Side-chain replacements in an antibody Fv against an MGMT family protein

The surface covered by this antibody, on an MGMT family protein from the Bacteroidota/Chlorobiota group, was built from helices and loops that mixed aromatic side chains with positively charged arginines. All structures and binding outcomes described here were computed, not measured.

Target sequence: MTAGGNKKNGSGKDFYERVFEVVARIPEGKVTTYGAIARHLGTGGSARLVGWALNSTLSEEKAGTNEGQTMLPCHRVVNRNGELTGKAWFGGDVMEDLLRSEGVRFDPDGSVDMSRHYWEP

Starting antibody: VH: EVQLVESGGGLVQPGGSLRLSCAASGFTFDSDDLNWVRQAPGKGLEWVGQIGDEDDDYTTHYAESVKGRFTISRDDSKNSLYLQMNSLKTEDTAVYYCAREEWGTPHPKEYWGQGTTVTVSS VL: DIVMTQTPLSLSVTPGQPASISCKSSQSLEVLPGYIELNWVLQKPGQSPQRLIYEAKKRDSGVPDRFSGSGSGTDFTLKISRVEAEDVGVYYCMQSAQGNTFGQGTKLEIK

Co-folded model of the target and the binder:
């Protein structure tokens, strides 16, 4: 049943791992979207859940729980319009600076040039 | 100034139709879920339905009490949310609020409009 | 459908005293491990609703720290450590895990 934004997932731990596996594959200099990850995983209507999963990783790092952990390139996930909606999790201009250091170009409105940098999983 | 403003309420006979609008100013719809919530006179809040953003392919969901009669749409280029209400019943009489719930930030914001009144009466 | 049950439905509190509102859902509201879709909403007299608490425990921006949310699974509580006159209104719990469903509301009054 898909009533009123059904957010329940059958396997929560499996969902996190599946999201992280896709994010780990995003090439340097490329970006993808929360919705593209959700569609790839077959969980349509789940862009918000993908966002939550990525942000929980960033929150965990701030709490000092990332011992020996490989840093996931969460900065390479943007919204459908190329906007850096997750930037507050990185603080300051960190998300933008990471993308620019990878050669990512931005449109004049501050969004990623998706025609050049979009990567479909 | 951030604001949501509903319009289109009024008096309508049972079986009639109305179209409500909700316009945003001071911000643009992005990374959000948009909701219609209603409140019958002297009653509690009742969720009507929701529409996701472009990342969710604008997926809609409805309360059982309105399914098949109401249709939610959004036009992000006009910063507007709509509720098409058909086959109206007296129990649809309420103040209708639009609400916007942001996602994806550490401190997600929620905005509500001031409401528009729909009266269904013969 | 998920049923939301609030207790009490009405509450009369002396200013400065604590208040506690219980909300029970017919199903777990944990969407993912660590992610609970339970909100607390306040509607003050003559005003539009406003969210106080999201994800069961997180205060919205500008919400005083005398408000705290707790609970997991199907049992949730909103506490006000010291009630003030501006806290009057109707408090709703609302689940957003599967559709959206409000509880009946709890009317808070000052005696």
């Amino acid at each position: 049943m898909t009533a009123g934004g059904n957010k329940k997932n059958g396997s929560g731990k499996d969902f996190y791992e599946r999201v992280f596996e896709v994010v780990a594959r995003i090439p340097e200099g490329k970006v993808t979207t929360y919705g593209a990850i959700a569609r790839h995983l077959g969980t349509g209507g789940s862009a918000r859940l993908v966002g939550w999963a990525l942000n929980s990783t960033l929150s965990e790092e701030k709490a000092g729980t990332n011992e020996g952990q490989t840093m996931l390139p969460c900065h390479r996930v943007v919204n459908r319009n190329g906007e850096l909606t997750g930037k507050a999790w990185f603080g300051g201009d960190v998300m933008e600076d990471l993308l620019r250091s990878e050669g990512v170009r931005f449109d004049p409105d501050g969004s990623v040039d998706m025609s050049r940098h979009y990567w479909e999983p | 100034e951030v604001q949501l403003v509903e319009s289109g309420g009024g008096l309508v006979q049972p079986g009639g139709s109305l179209r409500l609008s909700c316009a945003a100013s001071g911000f643009t719809f992005d990374s959000d879920d948009l909701n219609w919530v209603r409140q019958a006179p002297g009653k509690g809040l009742e969720w009507v339905g929701q529409i996701g953003d472009e990342d969710d392919d604008y997926t809609t969901h409805y309360a059982e009490s309105v399914k098949g009669r109401f249709t939610i749409s959004r036009d992000d280029s006009k910063n507007s949310l709509y509720l098409q209400m058909n086959s109206l019943k007296t129990e649809d009489t309420a103040v209708y609020y639009c609400a916007r719930e942001e996602w994806g930030t550490p401190h997600p914001k929620e905005y509500w409009g001031q409401g528009t009144t729909v009266t269904v009466s013969s | 459908d998920i049923v939301m049950t609030q207790t009490p439905l009405s509450l009369s509190v002396t200013p400065g005293q604590p208040a506690s509102i219980s909300c029970k859902s017919s199903q777990s509201l944990e969407v993912l491990p660590g992610y609970i879709e339970l909100n607390w909403v306040l509607q003050k007299p003559g005003q539009s609703p406003q969210r106080l608490i999201y994800e069961a425990k997180k205060r919205d921006s500008g919400v005083p720290d005398r408000f705290s949310g707790s609970g997991s699974g199907t049992d949730f509580t909103l506490k006000i450590s010291r009630v003030e006159a501006e806290d009057v209104g109707v408090y709703y719990c609302m689940q957003s895990a599967q559709g959206n469903t409000f509880g009946q509301g709890t009317k808070l009054e000052i005696k």

Numbering runs sequentially along each chain, not by an antibody scheme. At the start, the heavy chain lay against target Tyr34, Arg48, Arg80 and Trp89, while the light chain covered target Phe15, Tyr16, Leu49, Trp52 and the N-terminal segment. Each trial modified the current lead, initially this antibody.

1. Light-chain P33A made predicted binding far weaker. In CDR-L1, the proline had rested against target Gly12 and Tyr16, its backbone hydrogen-bonding to Tyr16. Its rigid ring may have shaped the loop, but the variant could not be placed reliably on the target, leaving the cause uncertain. Proline stayed.

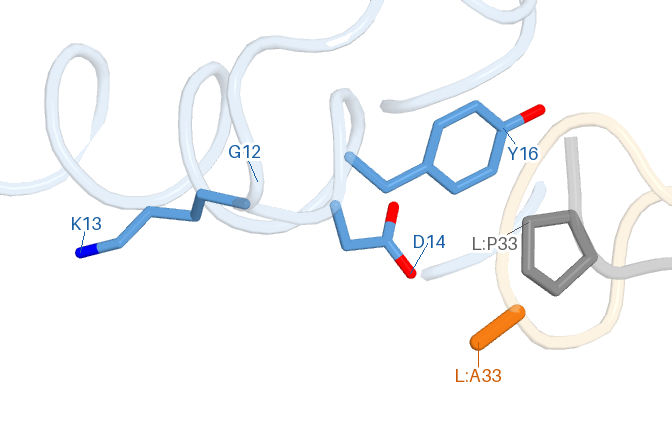
Light-chain P33A, with the old side chain gray, the new one orange, and target residues including Gly12 and Tyr16 blue. Each close-up shows one of several predicted models, with close polar atoms joined by dashes; the text counts only contacts that most of the models share.

2. Heavy-chain G104T + light-chain P33H + light-chain A97D greatly decreased the antibody's predicted affinity. The original residues had made backbone hydrogen bonds to target Trp89, Tyr16 and Lys7, respectively. No dependable model of the complex emerged, so the set was dropped without any one replacement taking the blame.

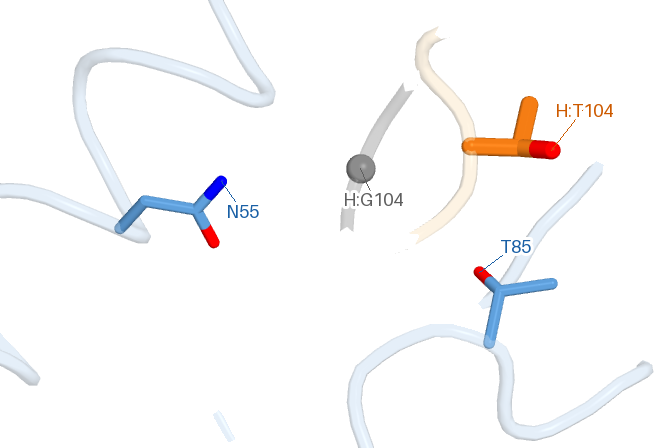
Heavy-chain G104T beside target Asn55 and Thr85.

3. The short version for heavy-chain F29S: better predicted binding. The CDR-H1 phenylalanine had made no consistent target contact, whereas serine grazed target Asn79, Glu83 and Thr85. A small hydroxyl side chain plausibly suited this polar patch, although such faint contacts explained little. This variant became the current lead.

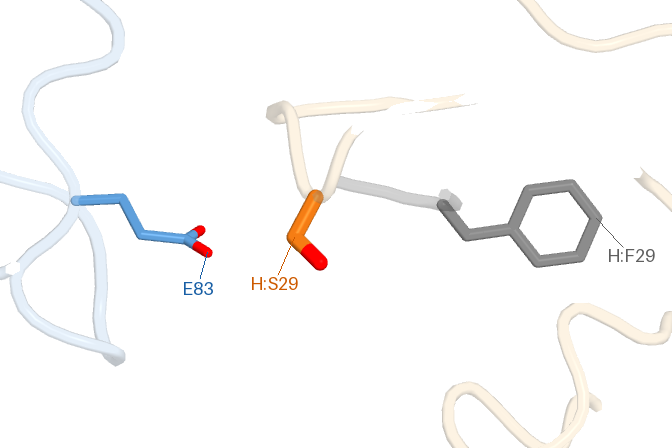
Heavy-chain F29S near target Glu83, with the old binder overlaid on the new pose.

4. The antibody with light-chain A97W was predicted to underperform the current lead. The CDR-L3 alanine had shared a backbone hydrogen bond with target Lys7 and leaned on Lys8. Tryptophan only brushed the N-terminal segment, and light-chain Ser28 lost its bond to target Lys8. The bulky ring may have displaced that segment, and alanine was retained.

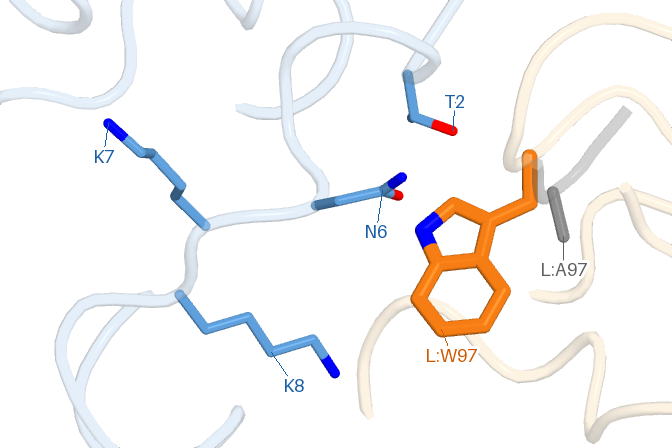
Light-chain A97W with target Thr2, Asn6, Lys7 and Lys8.

5. Computed for light-chain L32Y: much weaker binding to the target. The CDR-L1 leucine had nestled among target Gly12, Phe15, Tyr16 and Leu49, while tyrosine reached only Lys13 and Tyr16. This largely hydrophobic patch apparently fitted a branched aliphatic side chain better than a longer ring with a polar tip. Leucine stayed.

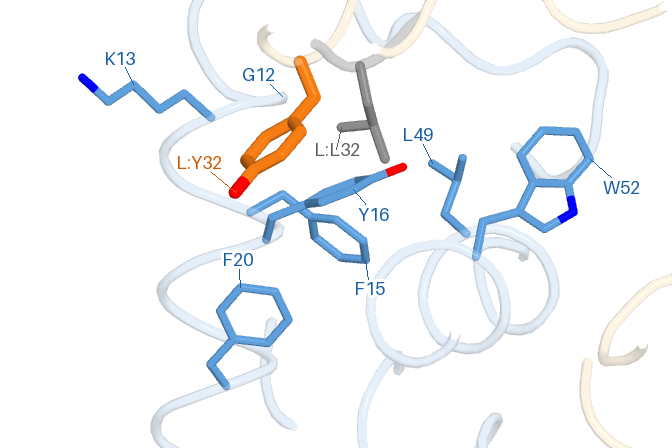
Light-chain L32Y with target Lys13, Phe15, Tyr16 and Leu49.

6. In the model, the heavy-chain S31D variant seemed to bind less strongly than the current lead. The CDR-H1 serine had only skimmed target Asn79 and Thr85, and aspartate hydrogen-bonded to both. However, heavy-chain Asp55 lost its bonds to the backbone of target Gly35 and Arg80, and heavy-chain Asp57 lost its salt bridge to target Arg39. Those losses probably outweighed the local gain, and the replacement was discarded.

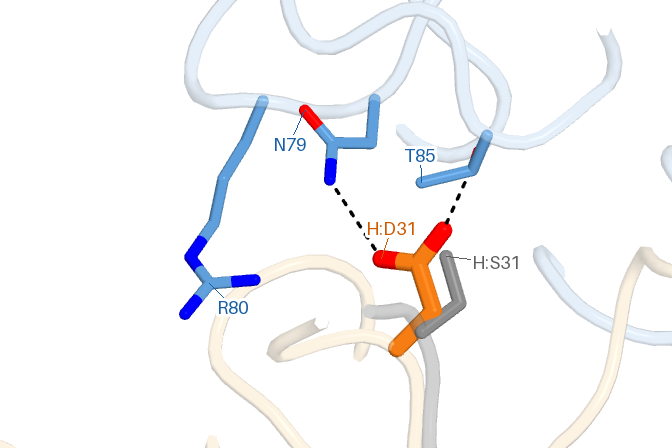
Heavy-chain S31D with target Asn79, Arg80 and Thr85.

7. Heavy-chain D55Y + light-chain L32A + light-chain G99S made modelled binding far weaker. In CDR-H2, tyrosine traded aspartate's bonds to the backbone of target Gly35 and Arg80 for one to Arg39. Alanine gave up leucine's hydrophobic packing, and serine's backbone paired with target Gly5 instead of Gly4. The whole antibody also shifted, obscuring individual effects. None was kept.

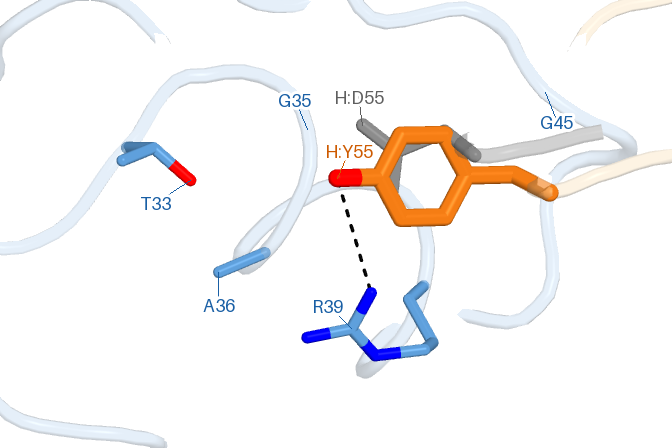
Heavy-chain D55Y near target Gly35 and Arg39, with the old binder overlaid on the new pose.

8. Within the antibody, heavy-chain E54A increased predicted affinity for the target. The CDR-H2 glutamate had engaged target Arg80 through packing, a salt bridge and a backbone hydrogen bond, and alanine kept only the packing. The contacts did not explain the gain, though less charge crowding beside heavy-chain Asp55, Asp56 and Asp57 may have helped. E54A joined F29S in the current lead.

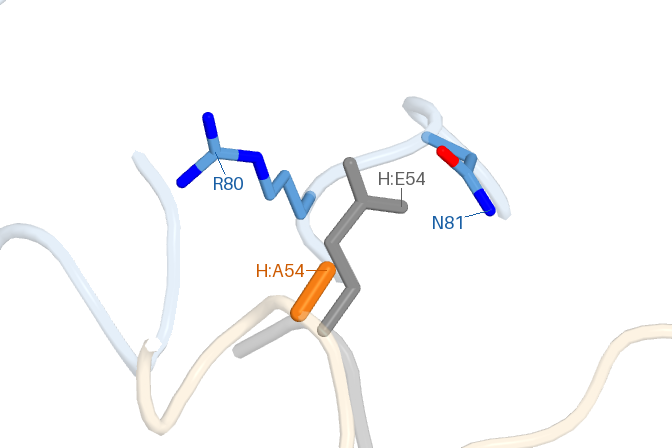
Heavy-chain E54A beside target Arg80 and Asn81.

9. The forecast for heavy-chain S29D + heavy-chain G104Y + light-chain M94W: likely much worse binding. Heavy-chain Ser29 had by now formed a hydrogen bond to target Glu83, and aspartate put a like charge there instead. The new tyrosine lay against target Tyr34 and Thr85 while heavy-chain Trp103 lost Tyr34, suggesting competition for space. The new tryptophan reached target Met1, where methionine had made no lasting contact. All three were dropped, their separate effects unknown.

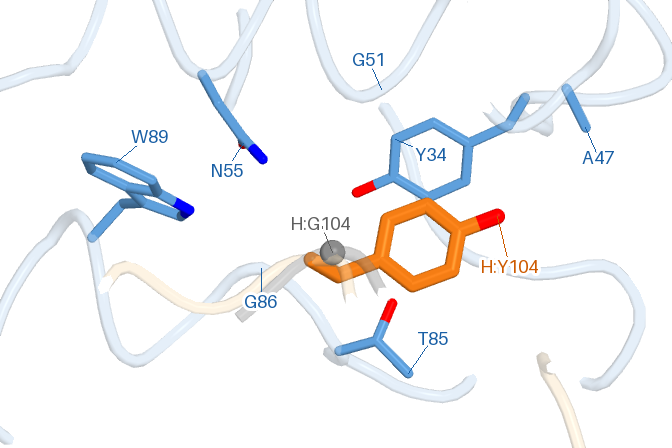
Heavy-chain G104Y with target Tyr34, Thr85 and Trp89.

10. The antibody with heavy-chain D30N roughly matched the current lead in predicted binding. Aspartate and asparagine alike made only glancing contact with target Thr85, so charge seemed to matter little at this CDR-H1 position. Aspartate remained.

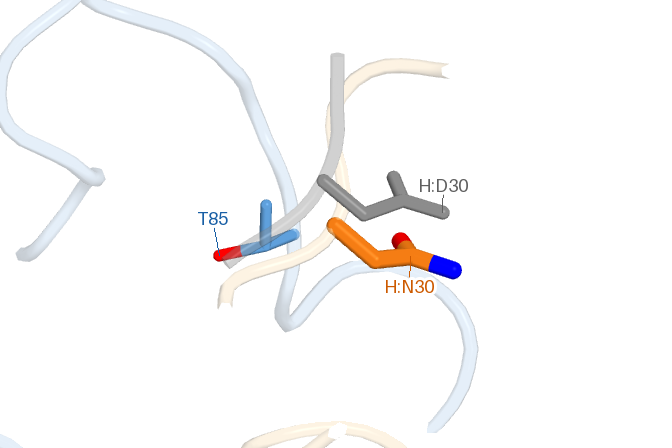
Heavy-chain D30N beside target Thr85.

11. Computed for light-chain L32D: far weaker binding. Leucine had packed against target Phe15 and Tyr16. Aspartate still touched Tyr16 and bonded to the Phe15 backbone, but brought its charge close to target Asp14. Heavy-chain Gly104 also lost its backbone bonds to target Asn55 and Trp89. Repulsion and poorer hydrophobic packing were plausible causes, and leucine was retained.

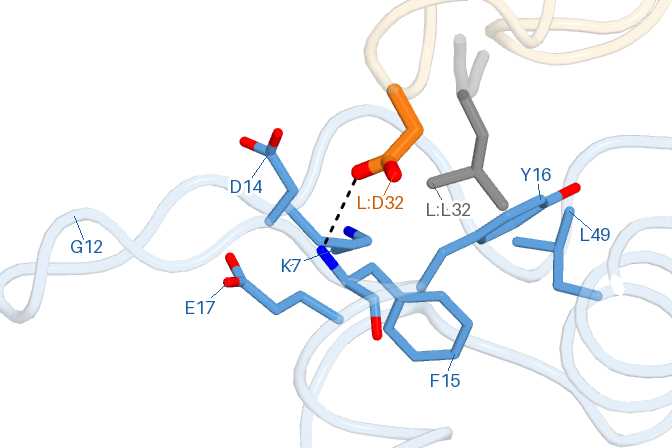
Light-chain L32D with target Asp14, Phe15 and Tyr16.

12. The heavy-chain S31N + heavy-chain D33L + light-chain S96G variant seemed, by prediction, to bind more strongly than the current lead. Asparagine turned serine's faint touch on target Thr85 into packing and a hydrogen bond, without the charge aspartate had brought. Leucine surrendered a salt bridge to target Arg48, and glycine lost a marginal contact with target Gly4. Although only asparagine gained contacts, its contribution was not isolated. All three entered the current lead.

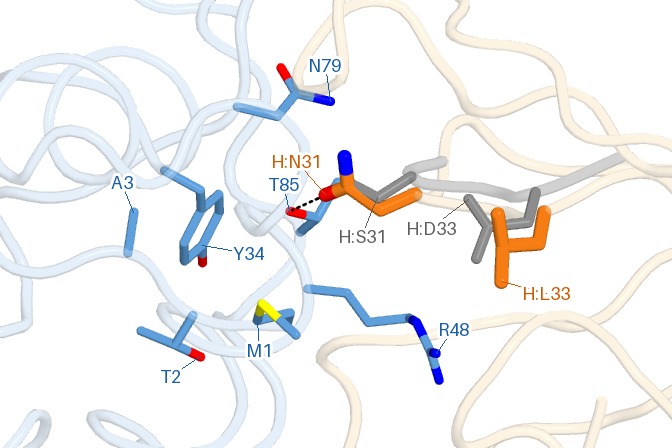
Heavy-chain S31N + D33L with target Tyr34, Arg48, Asn79 and Thr85.

13. Heavy-chain W103D made predicted binding much weaker. The CDR-H3 tryptophan had spanned target Tyr34, Ala47 and Arg48. Aspartate engaged only Arg48, including through a salt bridge, while heavy-chain Asn31, Ala54 and Asp55 lost hydrogen bonds. A charge pair apparently could not substitute for the broad aromatic surface, so tryptophan stayed.

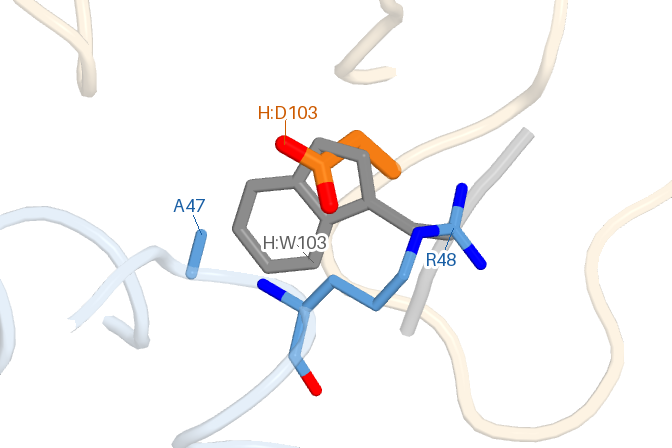
Heavy-chain W103D near target Ala47 and Arg48, with the old binder overlaid on the new pose.

14. Heavy-chain S29K + L33Q + T105W decreased the antibody's expected affinity. Lysine touched target Glu83 without serine's hydrogen bond, and glutamine reached target Arg48, which leucine had not. Tryptophan pressed on target Asn55 and Trp89, where threonine had merely grazed Thr85 and Trp89. Neighbouring heavy-chain Gly104 lost its backbone bonds to target Asn55 and Trp89, possibly through crowding, though no single cause was established. The set was discarded.

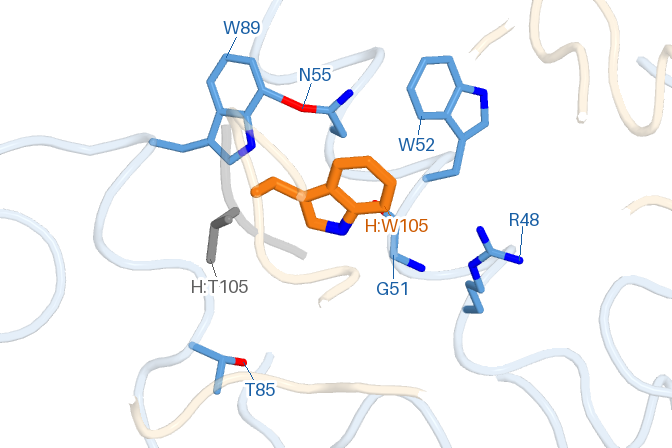
Heavy-chain T105W with target Trp52, Asn55 and Trp89.

15. The short version for heavy-chain D57G + light-chain Y35T + light-chain G96A: far worse predicted binding. Glycine erased aspartate's salt bridges to target Arg39 and Arg80. Threonine kept tyrosine's contact with target Trp52 but lost the Leu49 packing and Arg48 hydrogen bond. Alanine gained a backbone bond to target Lys7. The antibody shifted, perhaps because both chains lost anchors together, and none of these replacements was kept.

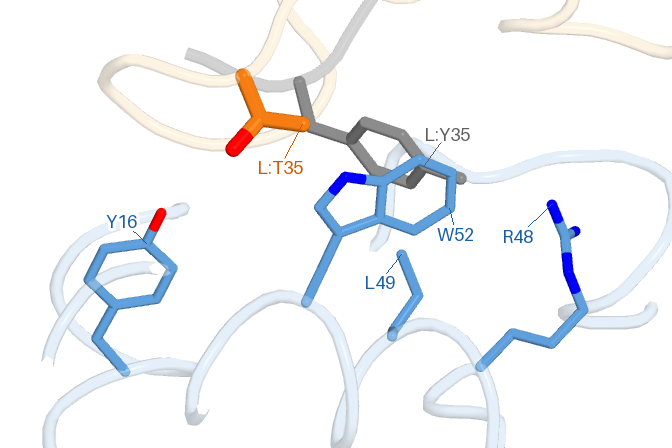
Light-chain Y35T with target Arg48, Leu49 and Trp52.

The best design overall came from trial 12 and carried heavy-chain F29S + S31N + D33L + E54A with light-chain S96G. It was predicted to bind far better than the starting antibody, through a confidently modelled interface.

Final antibody: VH: EVQLVESGGGLVQPGGSLRLSCAASGFTSDNDLLNWVRQAPGKGLEWVGQIGDADDDYTTHYAESVKGRFTISRDDSKNSLYLQMNSLKTEDTAVYYCAREEWGTPHPKEYWGQGTTVTVSS VL: DIVMTQTPLSLSVTPGQPASISCKSSQSLEVLPGYIELNWVLQKPGQSPQRLIYEAKKRDSGVPDRFSGSGSGTDFTLKISRVEAEDVGVYYCMQGAQGNTFGQGTKLEIK

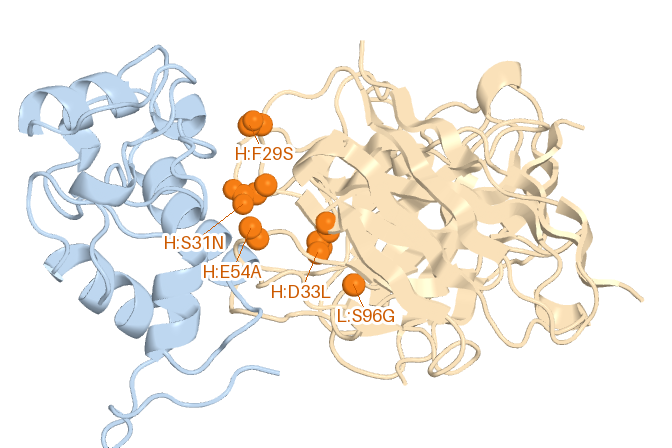
The whole final complex, with the target pale blue, the binder pale orange and side chains differing from the start as orange spheres.

Against this target, the predictions favored well-fitted hydrophobic anchors: heavy-chain Trp103 across target Tyr34, Ala47 and Arg48, light-chain Leu32 among target Phe15, Tyr16 and Leu49, and light-chain Pro33 against target Tyr16. Evidence from combined replacements also supported aromatic light-chain Tyr35 over target Leu49 and Trp52, acidic heavy-chain Asp55 and Asp57 facing target Gly35, Arg39 and Arg80, and an uncrowded heavy-chain Gly104 bonding to target Asn55 and Trp89.

Around those anchors, the predictions favored modest, neutral heavy-chain side chains: Ser29 by target Glu83, Ala54 by target Arg80 and, less certainly, Asn31 by target Thr85. They disfavored acids near target Asp14 or Glu83, bulk at light-chain position 97, and new contacts gained at the expense of existing backbone hydrogen bonds.